The binder covers a mostly helical surface of a putative AraC family transcriptional regulator from Mycobacteriales. The patch combines small polar side chains, exposed nonpolar groups and several arginines, and the binder meets it with its second and third helices and the loop between them.

Target sequence: MGISSFHKQFRAVTAMSPIQYQKRIRLQEARLQLFKRPHDIAAVSHSVGYSSASQFSREYRREFGVAPSADALRMRQEGQATA

Starting binder: SATEELAEKLKELIKKANVSEEDAGFLTAVKNEVLDVVFGPDRLENQPGLSEEERKKEAIDFIKEVFALNLKSSDPNVKKAAEEIKNALIKAVQ

Predicted structure:
């Protein structure tokens, strides 16, 4: 099975390329890290492998519909309400 | 630079805002994210295919989005600081 055929099969199952899927997993890990460090978004971005905080912020917002800084505050408020 | 001067002005504004350390942390996080995304060297708004007006609108919309929860705070000092920082950042875009 060639690389082109793998990408076609991967996309048919997941509706995304393998590179996009890897970014999705990395962003999900970043969101978990944001619980631990809600005020230092640059540190979270570096912990999951971004060299640019701007790129991290933009890709996070695309994935979750909300910027990391706003998501951190929202999660803090929801965590306090349920605790 | 002008961006560094803006960053310092906003840092002092948060320091003088008479808010809790936690609230100052969230205001700082939002301020820093805007500085990175809108004013930083890797800002997306420099991508080909966007007019200057489109770039400014996207930047202003982003600034309004990230300040929304702080602007709804029950602490009037947090609301005031958020409004002042938001307005300074929007002015800097224009």
């Amino acid at each position: 099975m060639g690389i082109s055929s793998f990408h076609k099969q991967f996309r048919a199952v997941t509706a995304m390329s393998p590179i996009q899927y890897q970014k999705r997993i990395r962003l999900q890990e970043a969101r978990l890290q944001l619980f631990k460090r809600p005020h230092d978004i640059a540190a979270v971005s570096h912990s999951v492998g971004y060299s640019s905080a701007s790129q991290f912020s933009r890709e996070y917002r695309r994935e979750f519909g909300v910027a990391p800084s706003a998501d951190a505050l929202r999660m803090r408020q929801e965590g306090q309400a349920t605790a | 630079s002008a961006t560094e001067e803006l960053a310092e002005k906003l840092k002092e504004l948060i320091k003088k805002a008479n808010v809790s350390e936690e609230d100052a942390g969230f205001l700082t996080a939002v301020k820093n994210e805007v500085l990175d995304v809108v004013f930083g060297p890797d800002r997306l708004e420099n991508q080909p295919g966007l007019s200057e007006e489109e770039r400014k609108k996207e930047a202003i919309d982003f600034i309004k989005e990230v300040f929304a929860l702080n602007l709804k705070s029950s602490d009037p000092n947090v609301k005031k600081a958020a409004e002042e920082i938001k307005n300074a950042l929007i002015k800097a875009v224009q």

All structures and binding changes here are computed, and none has been confirmed by measurement. Each round makes one swap in the working design, the best binder so far.

## Round 1: V30->L

The binder's V30, in helix 2, rests against target S69. In terms of predicted binding, V30->L makes the binder far inferior to the working design. Leucine still meets S69, but binder D36 leaves target A53 while binder V37 settles against target S54. The longer side chain may nudge the helix out of position.

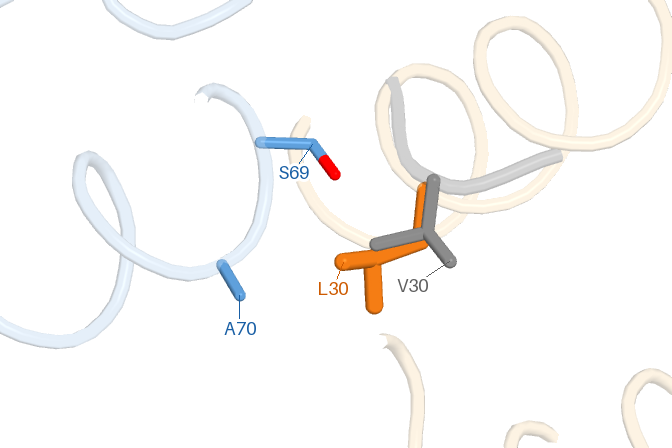
V30->L beside target S69 and A70, with the old side chain gray, the new one orange and target residues blue. These views use one predicted model apiece and draw its polar contacts as dashes; the text counts only contacts that most of the models share.

## Round 2: V37->G

Further along helix 2, V37 only grazes target S54 and S57. Modeling suggests that the binder retains about the same affinity upon V37->G. Glycine stays marginally in touch with S54, while binder E33 and D36 lose their packing against target S69 and A53, respectively. The valine side chain seems dispensable, but without a gain the swap is not kept.

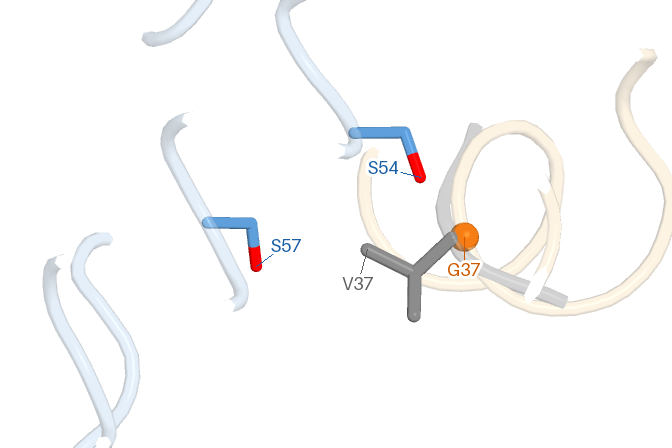
V37->G near target S54 and S57.

## Round 3: D36->W

D36, also in helix 2, lies against target A53. The predicted effect of D36->W on binding is strongly unfavorable. The model cannot place this variant reliably, so there are no new contacts to read. A bulky indole may not fit where the short aspartate approaches the target.

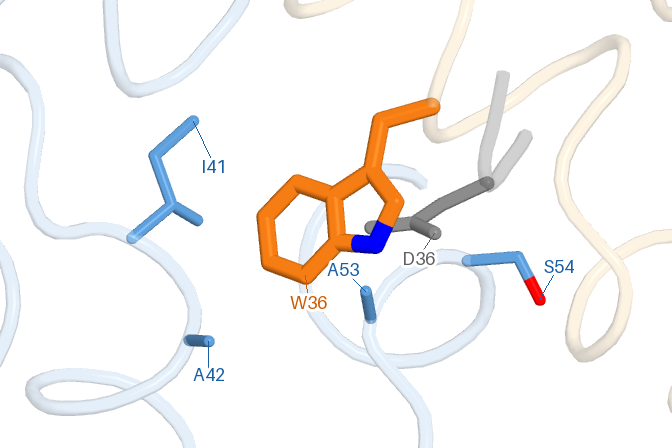
D36->W with target I41, A42, A53 and S54.

## Round 4: L44->E

The binder's loop residue L44 makes only glancing contact with target R58. L44->E is expected to leave the binder far weaker than the working design. No dependable binding arrangement emerges. Glutamate near arginine looks attractive on paper, and the contacts do not explain the loss; perhaps leucine helps shape the loop.

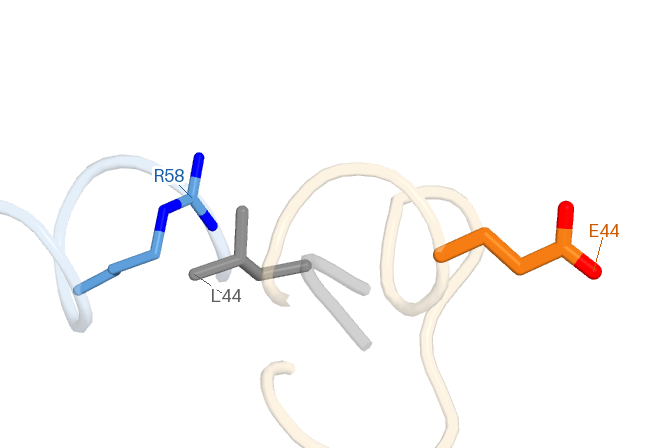
L44->E near target R58, with the variant laid onto the earlier design's pose.

## Round 5: A29->R

A29 in helix 2 sits against target H39. Upon A29->R, the binder loses much of its modeled affinity. Its position on the target becomes uncertain. Alanine lets a helix approach closely, and a long, charged arginine probably cannot be accommodated in the same space.

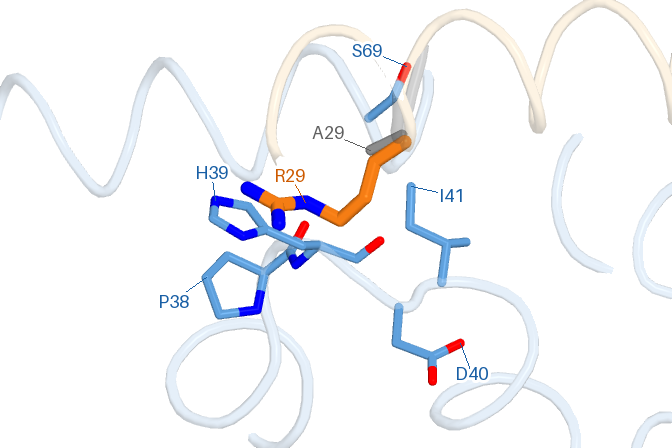
A29->R, laid onto the earlier pose, with target P38, H39, D40, I41 and S69.

## Round 6: F62->I

In helix 3, F62 lays its ring against target R61 and A67. The computed effect of F62->I is highly unfavorable. Isoleucine just brushes R61, loses A67, and the binder shifts on the target. Branching next to the backbone may keep it from covering the nonpolar stem of R61.

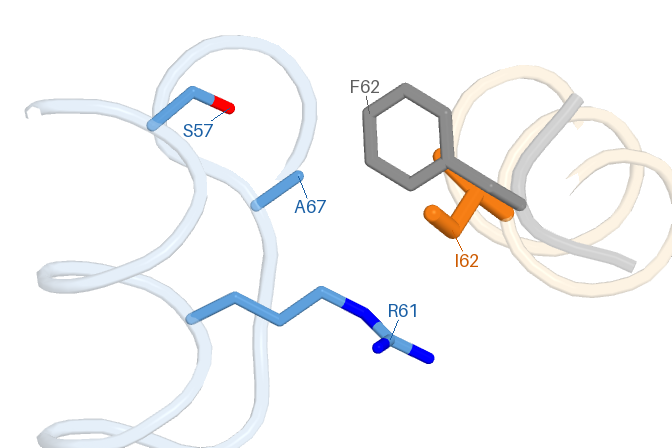
F62->I with target S57, R61 and A67.

## Round 7: E65->D

E65 in helix 3 forms a salt bridge with target R61. As a predicted binder, the E65->D variant falls far below the working design. The model finds no trustworthy placement for it. Aspartate keeps the charge but is one methylene shorter, so reach probably matters, and its weaker preference for helices may add to the cost.

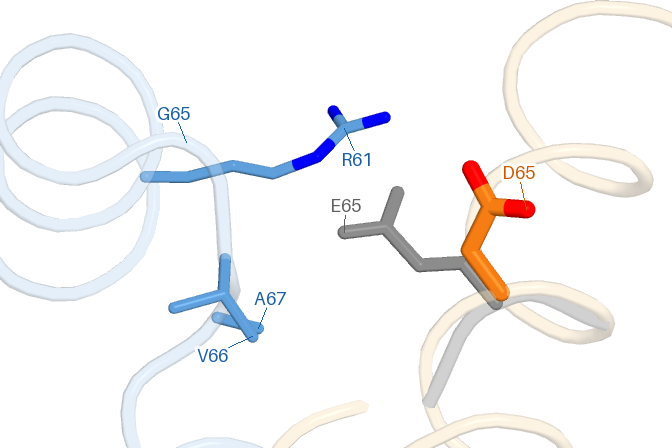
E65->D, laid onto the earlier pose, with target R61, G65, V66 and A67.

## Round 8: G25->W

G25 in helix 2 lightly touches target H39. Modeling suggests a large loss of affinity upon G25->W. The complex no longer has a well-defined arrangement. Like A29 one turn away, this position faces H39, and there is probably too little room for a large side chain.

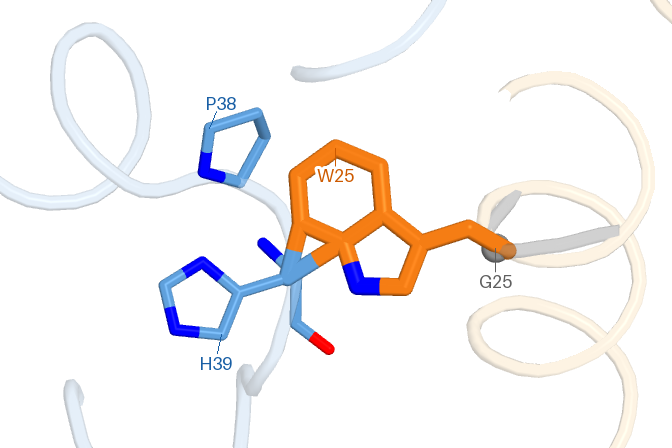
G25->W near target P38 and H39.

## Round 9: V37->A

This swap returns to binder V37, which skims target S54 and S57. The predicted effect of V37->A is strongly unfavorable. The variant cannot be positioned with confidence. Since the even smaller glycine is tolerated, lost bulk is no explanation, and the contacts offer no other.

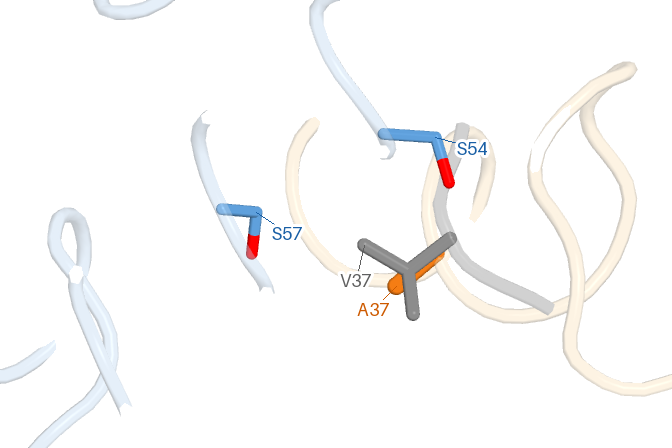
V37->A, laid onto the earlier pose, near target S54 and S57.

## Round 10: N70->Q

The binder's N70, in helix 3, only just reaches target L73. In predicted binding, N70->Q makes the binder superior to the working design. Glutamine now rests properly against L73, which binder F26 and L69 also contact. Its extra methylene likely helps cover this nonpolar side chain while keeping a polar tip for solvent. The swap is carried forward.

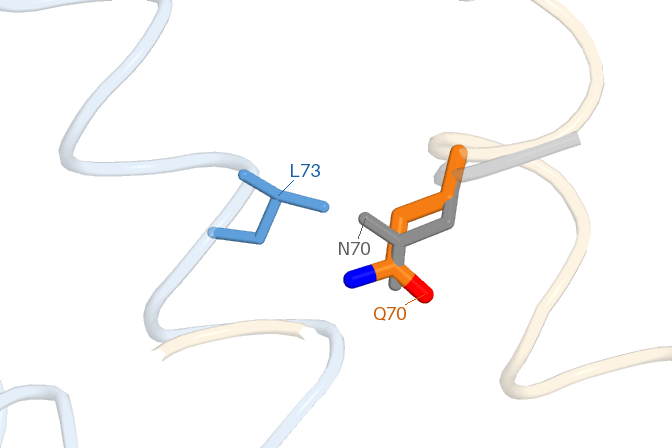
N70->Q beside target L73.

## Round 11: E33->R

E33 in helix 2 hydrogen-bonds to target S57 and S69, including the backbone of S69, and lies against target P68. Upon E33->R, modeled affinity drops sharply. No convincing complex is found. A carboxylate accepts hydrogen bonds from hydroxyls and backbone amides, whereas arginine is a donor and brings positive charge to an arginine-rich surface. Both differences probably hurt.

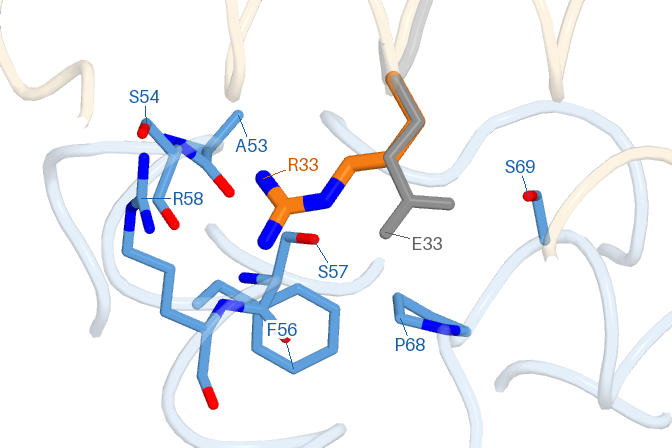
E33->R, laid onto the earlier pose, among target residues including S57, R58, P68 and S69.

## Round 12: V30->S

Binder V30 still leans on target S69. The computed effect of V30->S on binding is favorable. Serine makes only faint contact with S69, and no new hydrogen bond appears. Taken with the leucine result, this suggests that less bulk lets helix 2 sit more comfortably. The working design now carries N70->Q + V30->S.

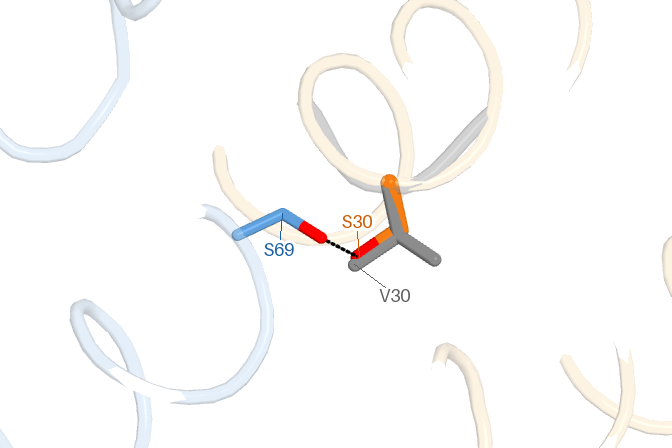
V30->S beside target S69.

## Round 13: K31->A

K31 is in helix 2 but has no lasting contact with the target. K31->A presumably leaves binding on par with the working design. Alanine makes no consistent contact either, as expected for a position outside the interface. Lysine stays.

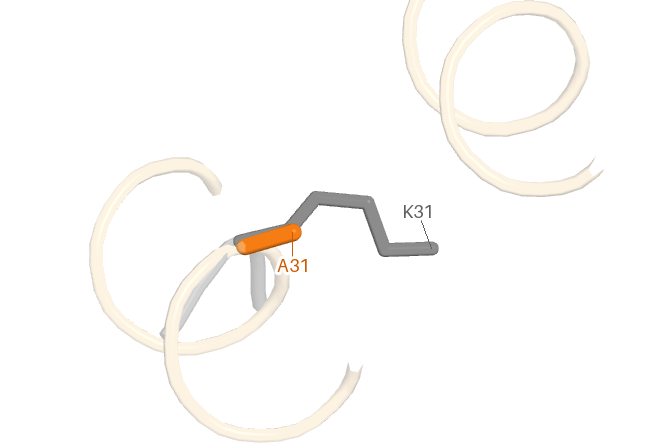
K31->A, with no target residue close enough to be drawn.

## Round 14: F62->L

The binder's F62 again starts against target R61 and A67. Modeling suggests that affinity is roughly retained upon F62->L. Leucine holds on to R61 but not A67, while binder E65 gains contact with target V66 and A67. An aromatic ring thus seems optional. Leucine branches further out than isoleucine, which may be why it still covers R61. The working design keeps phenylalanine.

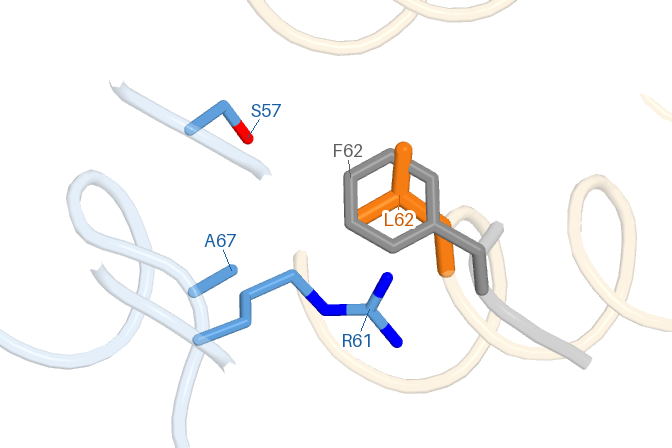
F62->L with target S57, R61 and A67.

## Round 15: A29->L

Binder A29 presents its methyl group to target H39. The predicted effect of A29->L is unfavorable. Leucine contacts H39 and also target I41 and S69, but the backbone hydrogen bond between binder E22 and H39, present in the working design, disappears. As with arginine, though less severely, added bulk seems to prop the helix away. Touching more residues need not improve the fit.

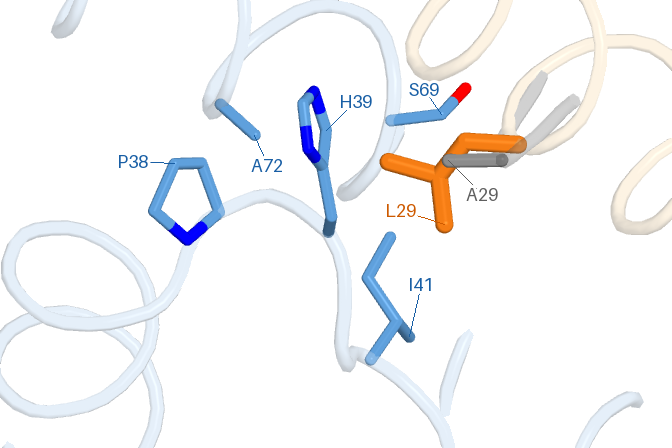
A29->L with target P38, H39, I41, S69 and A72.

## Round 16: E22->K

Besides that hydrogen bond to target H39, E22 in helix 2 lies along target R76 and forms a salt bridge with it. E22->K is predicted to make the binder far inferior to the working design. Lysine keeps no stable contact with the target. Reversing the charge likely turns attraction to R76 into repulsion.

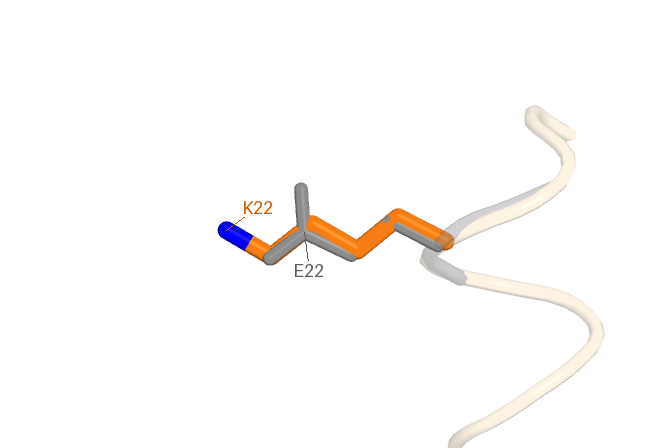
E22->K, with the old binder laid onto the new pose and no target residue close enough to be drawn.

## Round 17: D42->E

D42, in the binder's loop, hydrogen-bonds to target S52. Upon D42->E, modeled affinity stays about the same. Glutamate preserves that bond and adds a salt bridge with target R58. An exposed ion pair may barely repay the cost of shedding water and ordering flexible side chains. Aspartate is retained.

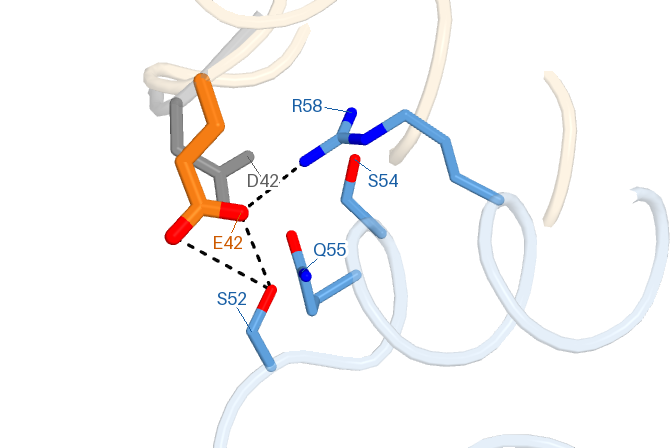
D42->E with target S52, S54, Q55 and R58.

## Round 18: N46->H

N46, in the same loop, has no persistent target contact. The computed effect of N46->H is essentially nil. Histidine lies against target R58 and hydrogen-bonds to it, yet, as with D42->E, engaging this arginine seems to bring little. The swap is not adopted.

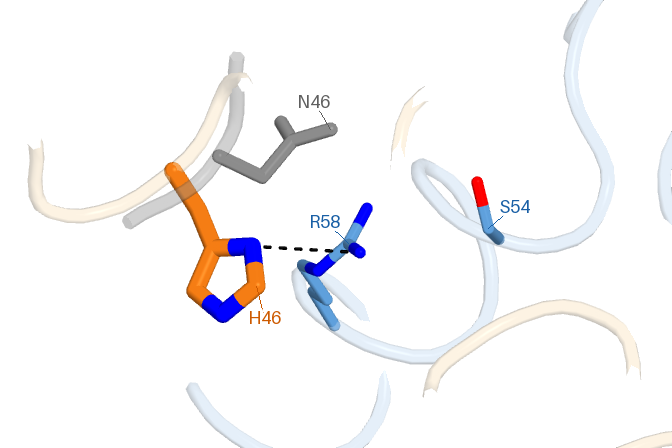
N46->H near target S54 and R58.

## What the target wants

The best design is the one from round 12. It carries V30->S + N70->Q, has a confidently modeled interface, and is predicted to bind far better than the starting binder.

Final binder: SATEELAEKLKELIKKANVSEEDAGFLTASKNEVLDVVFGPDRLENQPGLSEEERKKEAIDFIKEVFALQLKSSDPNVKKAAEEIKNALIKAVQ

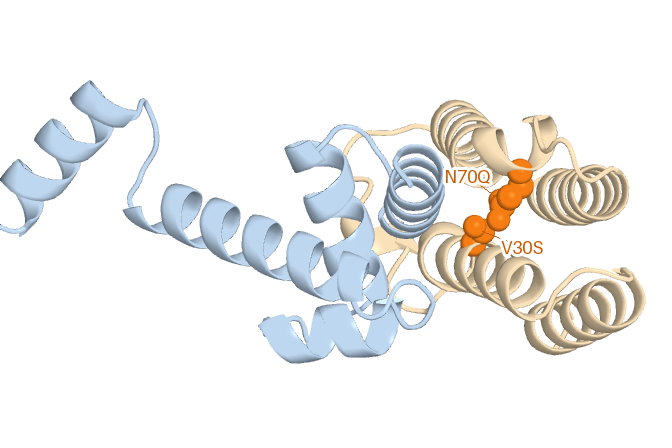
The final complex, with the target pale blue, the binder pale orange, and the changed side chains S30 and Q70 as orange spheres.

The predictions favor a binder with well-placed acidic side chains: E22 against target R76, E33 accepting hydrogen bonds from target S57 and S69, and E65 reaching target R61. Either aspartate or glutamate serves at binder position 42, opposite target S52.

They also favor nonpolar cover for target R61, from phenylalanine or leucine at binder position 62, and glutamine over asparagine at binder position 70, against target L73. Binder F26 spans target P38, H39, A72, L73 and R76, and binder L69 meets target L73 and R74. Both look central, although neither is tested by a swap.

Where helix 2 runs close to the target, small side chains are preferred: G25 and A29 facing target H39, and S30 facing target S69. The changes to avoid are added bulk there or at binder D36, positive charge at binder positions 22 and 33, a shorter acid at 65, isoleucine at 62 and, for less clear reasons, glutamate at 44 and alanine at 37. Extra contacts with target R58 bring no predicted gain.